The target is an anti-sigma factor antagonist from Bacillota, or possibly one domain of it. The site is a stretch of helix and the strand near the start of the chain, along with neighbouring loops. The binder is a nanobody, numbered sequentially along its chain.

Target sequence: MAELKINVPENFSVEEADAFRQEINGMFDGGEKQFLFDFSRCVFIDSTGLGVLVGIHKKCVKLGGTLKLKSISSQVMRVFELTRLDKVFDIQA

Starting nanobody: QVQLVESGGGSVQPGESLRLSCQASGRTFSLLTMAWYRQAPGKQRELVARITTGGDAEYGDSAWGRFTISRDNTRNTVYLQMTSLNVEDTAVYYCNGKISPLVINADKREYWGRGTQVTVSS

Here is the predicted structure of the unmutated complex.
């Protein structure tokens, strides 16, 4: 299966992050494991959203898949830098 | 291409139960919000139930309290458990799938099955 391109929510927090997690987990159950997350609409992320991303990253690794992120705003990138997740995630130009 | 194939329809008496199944070919099923619609003779097609890829279910007025939608993404199947059937539930039941709005790179975004007949009569 080709890489899935996925829109990340505008506010990647709390209930929106949990709904996102549930949808991606459904896709994992169906055999998808290669993802490109597009952050172009994402203006906010909190610890819930970060936890969801880390969990998806770990599951991709476990299943031999990939998680790539792109179009990250400077505000969200600063959150990744402060938590050092910019060193963990495969962030595309 | 995805094909949706309904099964489990048939004739039953009022008060009885039926379980409908819809199987999808290919890997696209896990990307779909799945739904059941129905159309009785002379009536408009109406939503019966909808379920997201993550398992969140929503029900139309006609199904409330009596029907349960569920899905198994590992088997590419969605189910409709119907209980306490009555004559007004007689219709052709259609399986529907719409690609999740989260997915950007999908060509065809909506799929319909051919339908399965449910008849409730004494």
């Amino acid at each position: 299966m080709a890489e899935l391109k996925i829109n990340v929510p505008e506010n990647f927090s709390v209930e929106e992050a949990d709904a996102f997690r549930q949808e991606i987990n459904g896709m994992f159950d169906g055999g998808e494991k290669q993802f490109l997350f597009d952050f172009s609409r994402c203006v906010f992320i909190d610890s819930t959203g970060l936890g969801v991303l880390v969990g998806i990253h770990k599951k991709c690794v476990k299943l031999g898949g990939t998680l790539k992120l792109k179009s990250i705003s400077s505000q969200v990138m600063r959150v990744f830098e402060l938590t050092r997740l910019d060193k963990v995630f495969d962030i595309q130009a | 291409q995805v094909q949706l194939v309904e099964s489990g329809g048939g004739s039953v008496q009022p008060g009885e139960s039926l379980r409908l199944s819809c199987q999808a070919s290919g890997r696209t099923f896990s990307l779909l919000t799945m739904a059941w619609y129905r159309q009785a003779p002379g009536k408009q097609r109406e939503l019966v139930a909808r379920i997201t890829t993550g398992g969140d279910a929503e029900y139309g007025d006609s199904a409330w309290g009596r029907f349960t939608i569920s899905r198994d993404n590992t088997r590419n199947t969605v189910y409709l458990q119907m209980t306490s059937l009555n004559v007004e539930d007689t219709a052709v039941y259609y399986c529907n799938g719409k690609i999740s709005p989260l997915v950007i790179n999908a060509d065809k975004r909506e799929y319909w099955g051919r339908g399965t007949q449910v008849t409730v009569s004494s």

All structures and binding effects here are model predictions, not experimental findings.

At the outset, the nanobody's CDR3 loop pairs backbone to backbone with Lys5 and Asn7 on the target's strand. CDR1 rests against target Leu4 and Met27, and CDR2 meets Glu23 on the helix. Each design makes substitutions in the baseline, the best nanobody so far.

Is the interaction likely to be reinforced by Ser30 to Ile, Gly54 to Thr, Val103 to Tyr and Ile104 to Tyr? No, it is likely to be badly undermined, and no reliable complex emerges. Ser30 and Ile104 previously touched target Met27 and the strand respectively, while Gly54 and Val103 only grazed the surface. All four side chains grow, so crowding is plausible, but no single one can be blamed.

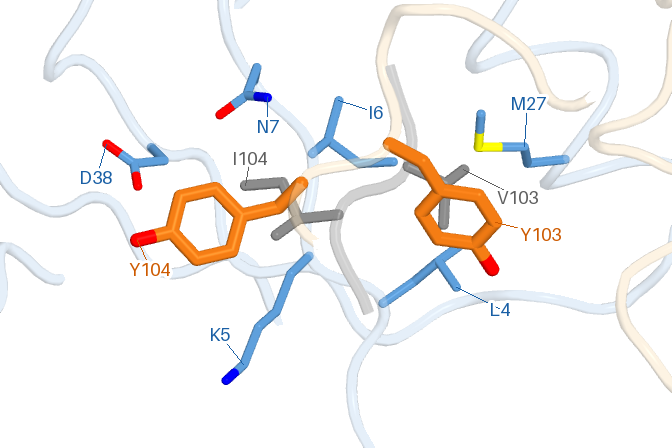
Ile104 to Tyr and Val103 to Tyr near target Leu4, Lys5, Ile6 and Asn7, with old side chains gray, new ones orange and target residues blue. Dashes in these pictures mark polar contacts in a single prediction; some don't hold up in repeat predictions, and the text doesn't count them.

What verdict describes the predicted effect of Leu31 to Ile? Improvement. This CDR1 residue keeps its hydrophobic contacts with target Leu4 and Met27 and now reaches Glu32 too. Its neighbour Ser30 gains a hydrogen bond to Glu32, though Ser100 loses one to target Glu23. Isoleucine branches closer to the backbone than leucine, which may settle the loop more snugly. Ile31 joins the baseline.

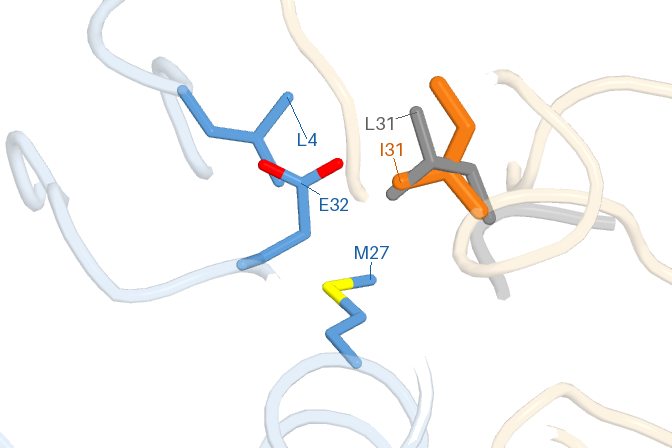
Leu31 to Ile beside target Leu4, Met27 and Glu32.

How does binding fare with Ser100 to Ile? It is predicted to be severely impaired. Both residues only brush target Glu23 and Met27 from CDR3, so direct contacts explain little. Elsewhere, the newly gained CDR1 contacts with Glu32 disappear, hinting that a larger side chain here shifts how the nanobody sits.

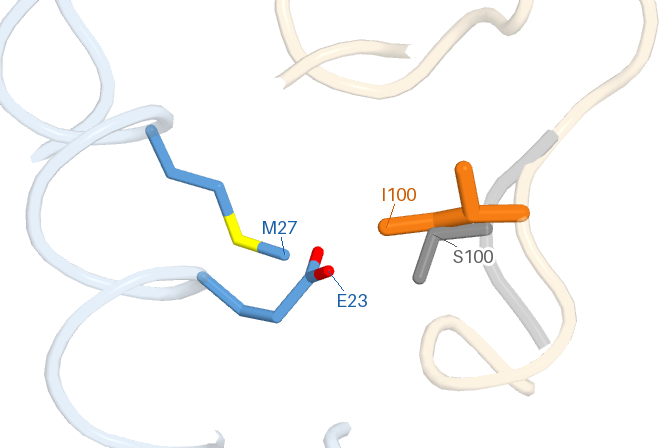
Ser100 to Ile beside target Glu23 and Met27.

Would Gly54 to Pro hurt the nanobody's grip? Yes, it is expected to weaken binding. Proline presses against target Gln22 and Glu23, which glycine hardly reached, but Thr53 and framework residue Asn73 lose hydrogen bonds to the helix backbone. The rigid ring may deny CDR2 a shape that glycine allows.

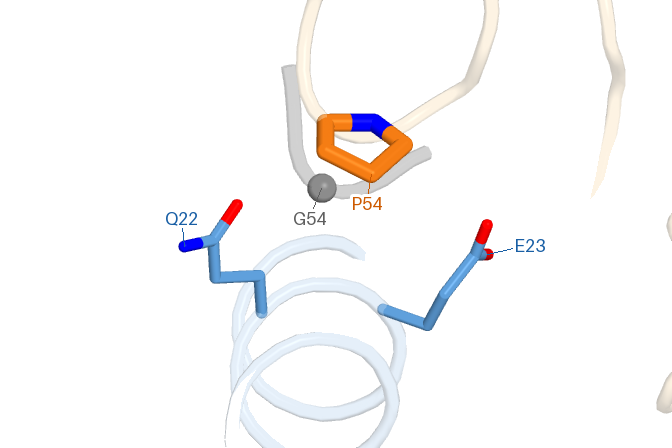
Gly54 to Pro beside target Gln22 and Glu23.

Which binds more strongly, the baseline or a design with Ser30 to Thr and Gly54 to Leu? The baseline, by a wide predicted margin. Leu54 finds target Gln22, but Thr30 gives up serine's contact with target Gly30 and its hydrogen bond to Glu32. Ile31 also slips off target Leu4, so CDR1 seems to loosen, whichever substitution is responsible.

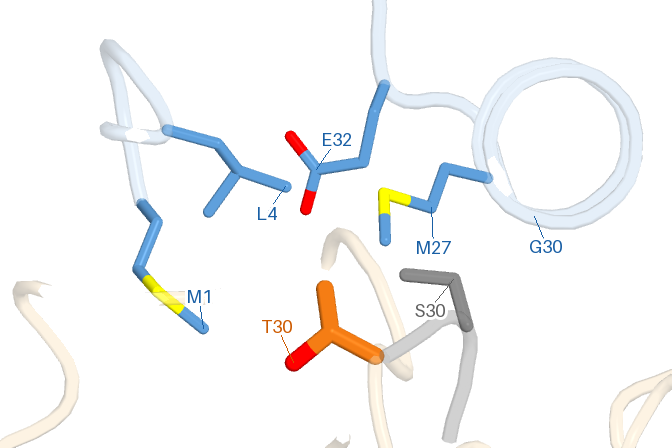
Ser30 to Thr near target Met27, Gly30 and Glu32.

Are Thr52 to His, Thr53 to Asn, Gly54 to Gln and Val103 to Phe likely to reinforce the interaction? No, they probably undermine it severely. The model cannot place this nanobody with confidence. Both threonines previously engaged target Glu23, and Val103 lay against Leu4. Enlarging residues at both spots may leave too little room.

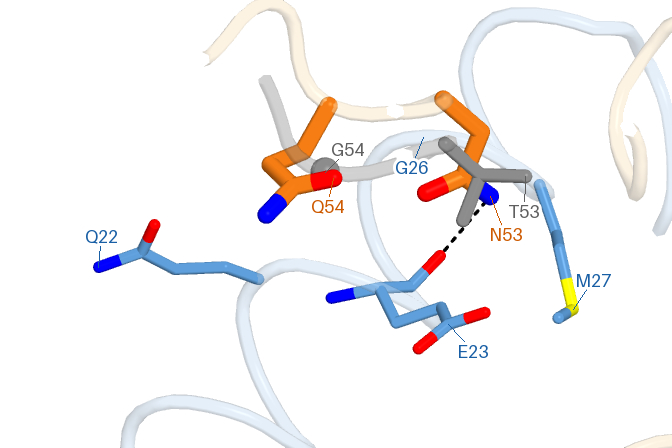
Thr53 to Asn and Gly54 to Gln near target Gln22, Glu23, Gly26 and Met27.

What is expected from Ile31 to Phe, Thr53 to Tyr, Gly54 to His and Leu102 to Phe? Decline, and a steep one. Phe102 keeps leucine's contacts and adds target Pro9, His54 touches Gln22, and Tyr53 trades its hydrogen bonds to Glu23 for one to Asp29. But Phe31 and Ser30 lose target Glu32, and Asn73 lets go of the helix. The rings find new partners, apparently at the expense of the existing fit.

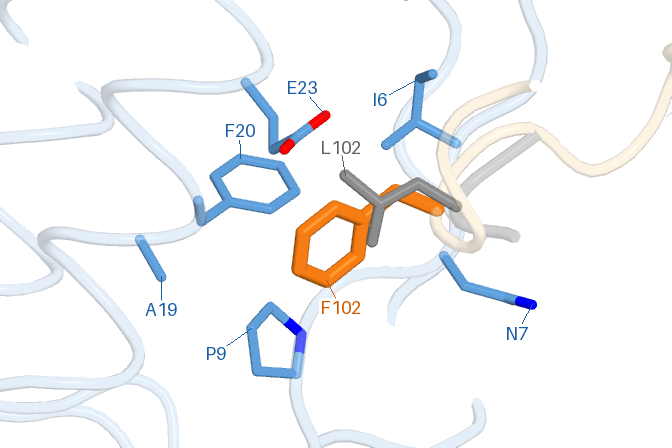
Leu102 to Phe among target Ile6, Asn7, Pro9, Phe20 and Glu23.

What is the binding outcome of Val103 to Trp? Predicted binding is greatly impaired, with no dependable placement on the target. Valine touched target Leu4 from between two CDR3 residues that pair with the strand. Because this substitution comes alone, it suggests that the position has no room for a large ring.

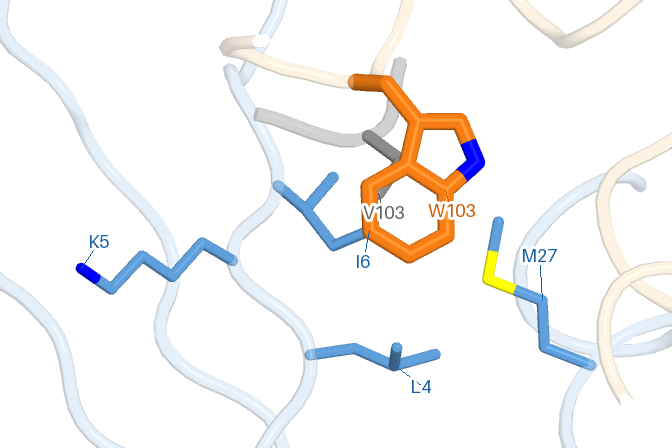
Val103 to Trp near target Leu4, Lys5, Ile6 and Met27.

Would Ser30 to Asn with Thr52 to Ile hurt the grip? Yes, the model has it weakening sharply. Asn30 keeps the hydrogen bond to target Glu32 and adds one to the backbone of target Gly30, while Ile52 touches Glu23 as threonine did. However, Thr53 loses both its hydrogen bonds to Glu23, which may outweigh the gain in CDR1.

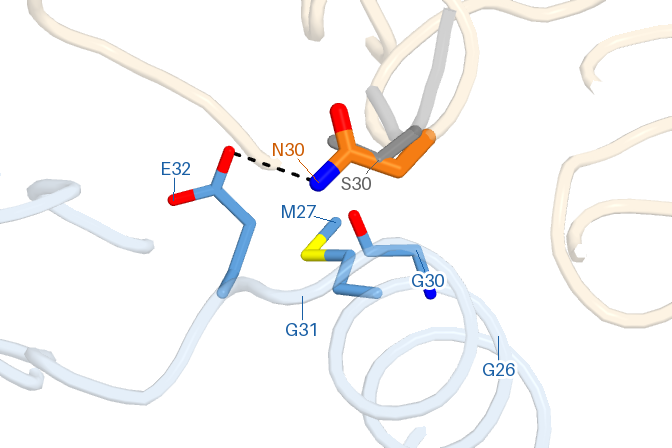
Ser30 to Asn near target Met27, Gly30, Gly31 and Glu32.

How does Thr52 to Ser with Thr53 to Val compare with the baseline? The new design appears to bind more strongly in the model. Ser52 hydrogen-bonds to target Glu23, which threonine merely touched. Val53 gives up a hydroxyl but lies against Glu23, Gly26 and Met27, and its backbone bonds to Glu23, as do the Gly54 backbone and Ser100.

The pair seems to divide the work, with serine serving the carboxylate and valine covering the nonpolar face of the helix. Both are carried forward.

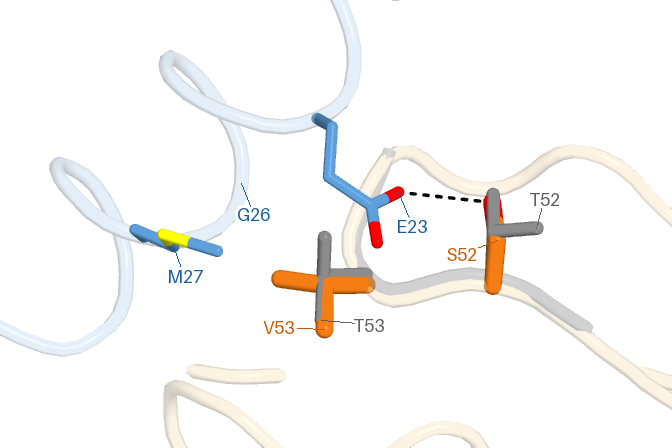
Thr53 to Val and Thr52 to Ser beside target Glu23, Gly26 and Met27.

Is the interaction likely to be reinforced by Ser30 to Thr and Leu102 to Arg? No, it is likely undermined. Thr30 preserves serine's contacts this time. Arg102 forms a salt bridge with target Glu23 but loses leucine's contact with Ile6, and Ser52 and Gly54 lose their bonds to Glu23. Arginine may be competing for a carboxylate that already has good partners.

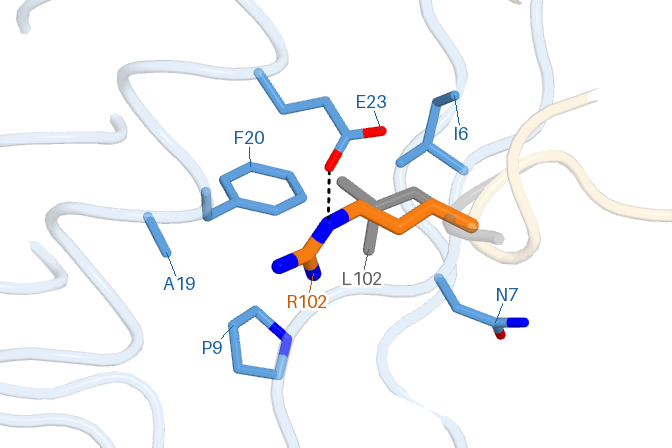
Leu102 to Arg among target Ile6, Asn7, Phe20 and Glu23.

What verdict sums up Ser30 to Ile, Ser100 to Lys, Leu102 to Trp and Ile104 to Ser? Decline, predicted to be severe, with no trustworthy complex to inspect. The two original serines bonded to target Glu32 and Glu23, Leu102 nestled against Ile6 and Phe20, and Ile104 covered the strand. With so much disturbed together, the cause stays open.

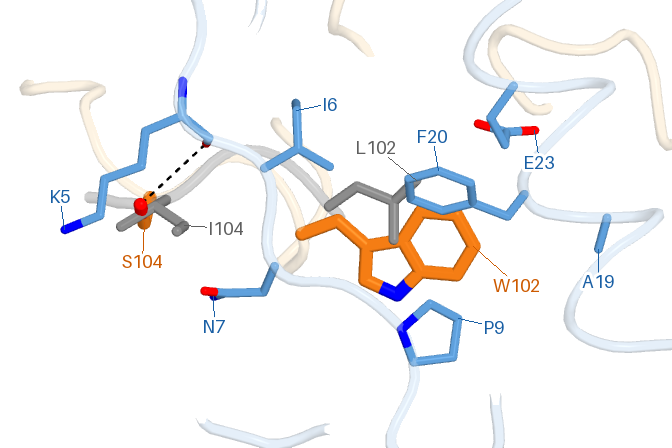
Leu102 to Trp and Ile104 to Ser near target Lys5, Ile6, Asn7, Phe20 and Glu23.

What happens to binding with Arg27 to Gln and Gly54 to His? The prediction is heavily impaired binding. In CDR1, Gln27 loses arginine's contact with target Met1 and only skims Glu32. His54 hydrogen-bonds to target Gln22 and Glu23, but Ser52 loses its own bond to Glu23 and Leu102 leaves Ile6. As with proline, more contact from position 54 accompanies losses elsewhere.

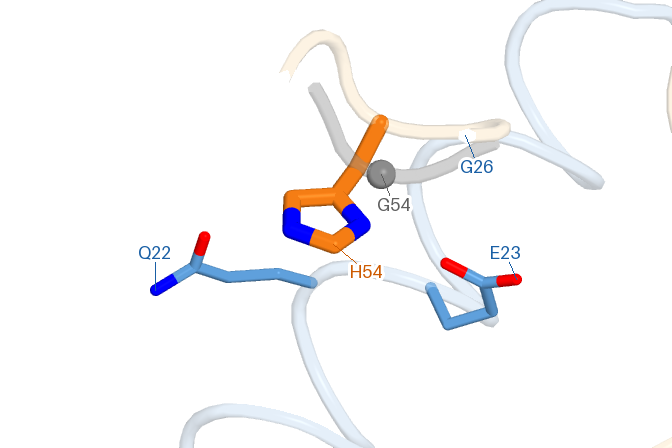
Gly54 to His beside target Gln22, Glu23 and Gly26.

Would Arg27 to Tyr, Ser30 to Thr, Gly54 to Leu and Ser100 to Asn hurt the grip? Yes, computed binding is much weaker. Tyr27 still touches target Met1 and Asn100 still bonds to Glu23. But Thr30 loses Glu32, Leu54 lacks glycine's backbone bond to Glu23, and Ser52 and Val53 shed helix contacts. CDR2 appears to be pushed out of its seat.

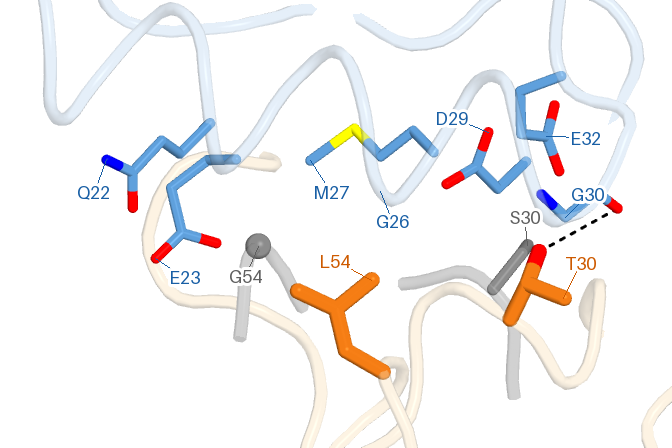
Ser30 to Thr and Gly54 to Leu near target Gln22, Glu23, Gly26, Gly30 and Glu32.

Which binds more strongly, the baseline or a design with Thr28 to Leu, Asp56 to Lys, Ile104 to Thr and Ala106 to Ile? The new design is predicted to. Positions 28, 56 and 106 make no lasting target contact before or after. Thr104 covers less surface than isoleucine but keeps the strand pairing and adds a hydrogen bond to the backbone of target Lys5, while Asn105 gains bonds to the backbones of Glu3 and Lys5.

A better-fastened strand is a plausible explanation, though no substitution is tested alone. All four enter the baseline.

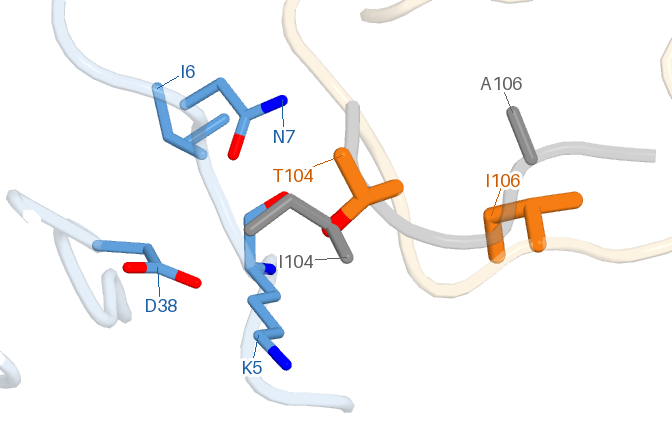
Ile104 to Thr and Ala106 to Ile near target Lys5, Ile6, Asn7 and Asp38.

Is Ser100 to Arg likely to reinforce the interaction? No, it is likely to undermine it greatly. Serine's hydrogen bond to target Glu23 becomes a salt bridge, but Leu102 loses contact with Glu23 and Thr104 with Asn7. Taken with the isoleucine result, this suggests that small size matters more here than complementary charge.

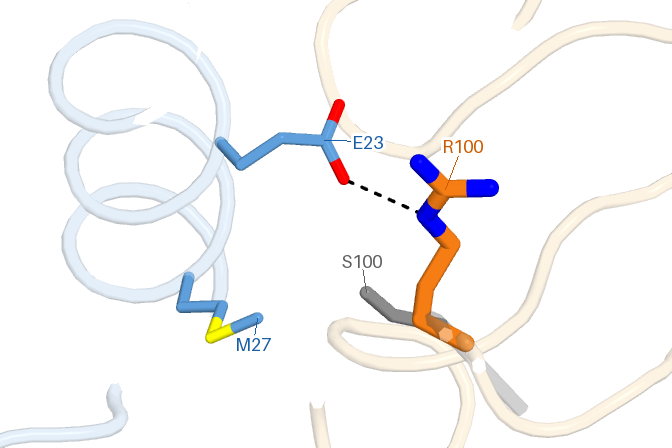
Ser100 to Arg beside target Glu23 and Met27.

What effect do Leu102 to Ile and Thr104 to Arg have? None, as far as the model can tell. Ile102 keeps leucine's contacts and adds target Met27. Arg104 retains the strand pairing and forms a salt bridge with target Asp38, but sits near the like charge of Lys70 and lacks threonine's extra bond. Gains and losses may cancel, and the baseline stays.

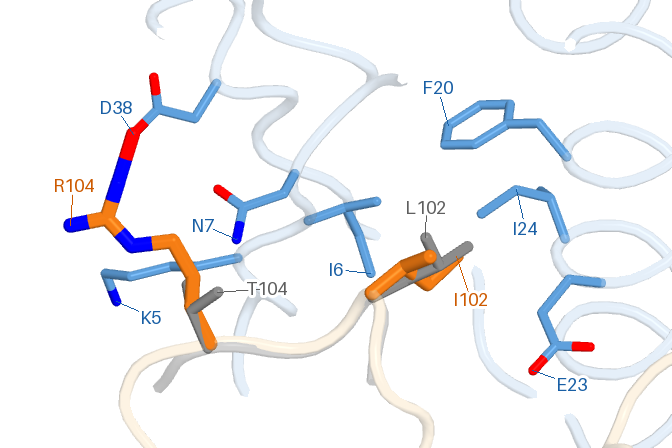
Leu102 to Ile and Thr104 to Arg near target Lys5, Ile6, Phe20, Glu23 and Asp38.

How does binding respond to Leu102 to Glu and Thr104 to Ile? It is expected to be strongly impaired. Glu102 leaves target Phe20 and puts a negative charge beside Glu23, which loses its bond from Ser100. Ile104 keeps the strand pairing but not threonine's extra bond. Since earlier baselines carried Ile104, repulsion from the glutamate is the likelier culprit.

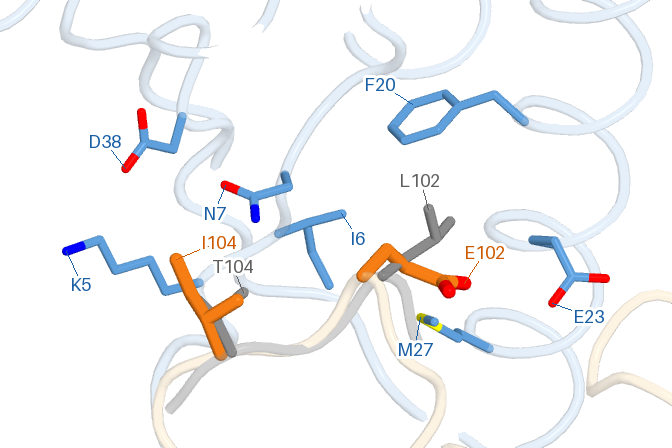
Leu102 to Glu and Thr104 to Ile near target Lys5, Ile6, Asn7, Phe20 and Glu23.

Would Ser30 to Ala, Gly54 to Tyr, Ser100 to Gln and Asn105 to Asp hurt the grip? Yes, predicted binding falls sharply, and the nanobody's position becomes uncertain. All four original residues made hydrogen bonds, to target Glu32, Glu23 or the backbone of Glu3 and Lys5. Alanine and aspartate lack the side-chain donors they replace, while tyrosine and glutamine add bulk near Glu23, so any could contribute.

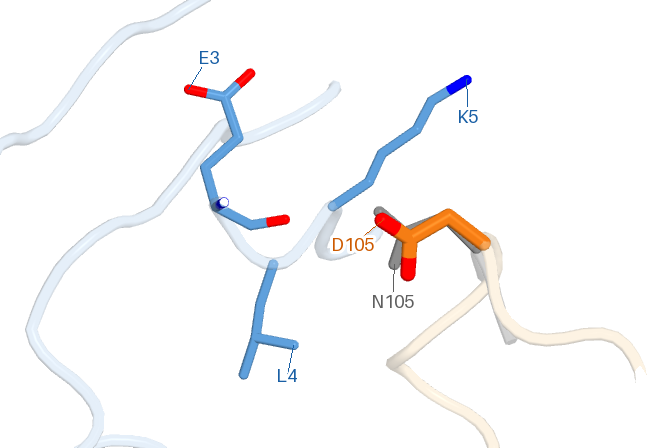
Asn105 to Asp beside target Glu3, Leu4 and Lys5.

The best design overall carries Thr28 to Leu, Leu31 to Ile, Thr52 to Ser, Thr53 to Val, Asp56 to Lys, Ile104 to Thr and Ala106 to Ile. It is predicted to bind far better than the starting nanobody, and its interface is modelled with confidence.

Final nanobody: QVQLVESGGGSVQPGESLRLSCQASGRLFSILTMAWYRQAPGKQRELVARISVGGKAEYGDSAWGRFTISRDNTRNTVYLQMTSLNVEDTAVYYCNGKISPLVTNIDKREYWGRGTQVTVSS

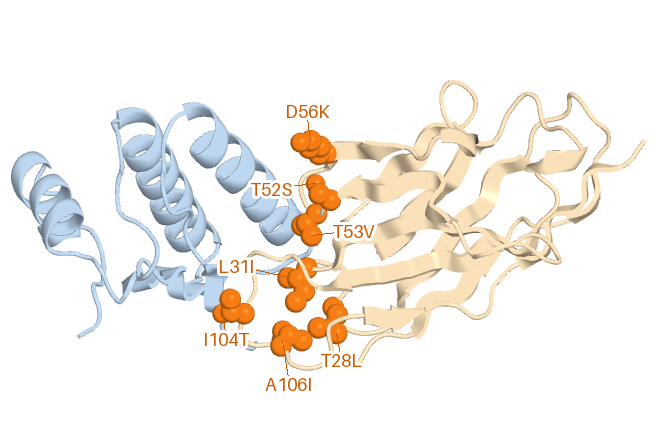
The final complex, with the target pale blue, the nanobody pale orange and side chains that differ from the start as orange spheres.

For this target, the predictions favor a CDR3 that pairs with the strand at Lys5 and Asn7. Nanobody position 102 suits an aliphatic residue such as leucine or isoleucine against target Ile6 and Phe20. Position 104 is more flexible, with threonine and its neighbour Asn105 bonding to the strand's backbone in the best design.

Along the helix, they favor compact hydrophobic residues, Ile31 and Val53, over target Met27, with Val103 alongside. Around target Glu23 they favor small, neutral ones: Ser52, Gly54 and Ser100. Ser30 bonds to target Glu32, and framework Asn73 to the backbone of Gly26.

They disfavor replacing Gly54, enlarging Ser100, putting a large ring at 103 or placing either charge at 102. Even a salt bridge to Glu23 comes with weaker predicted binding, so a close fit appears to serve this site better than a longer reach.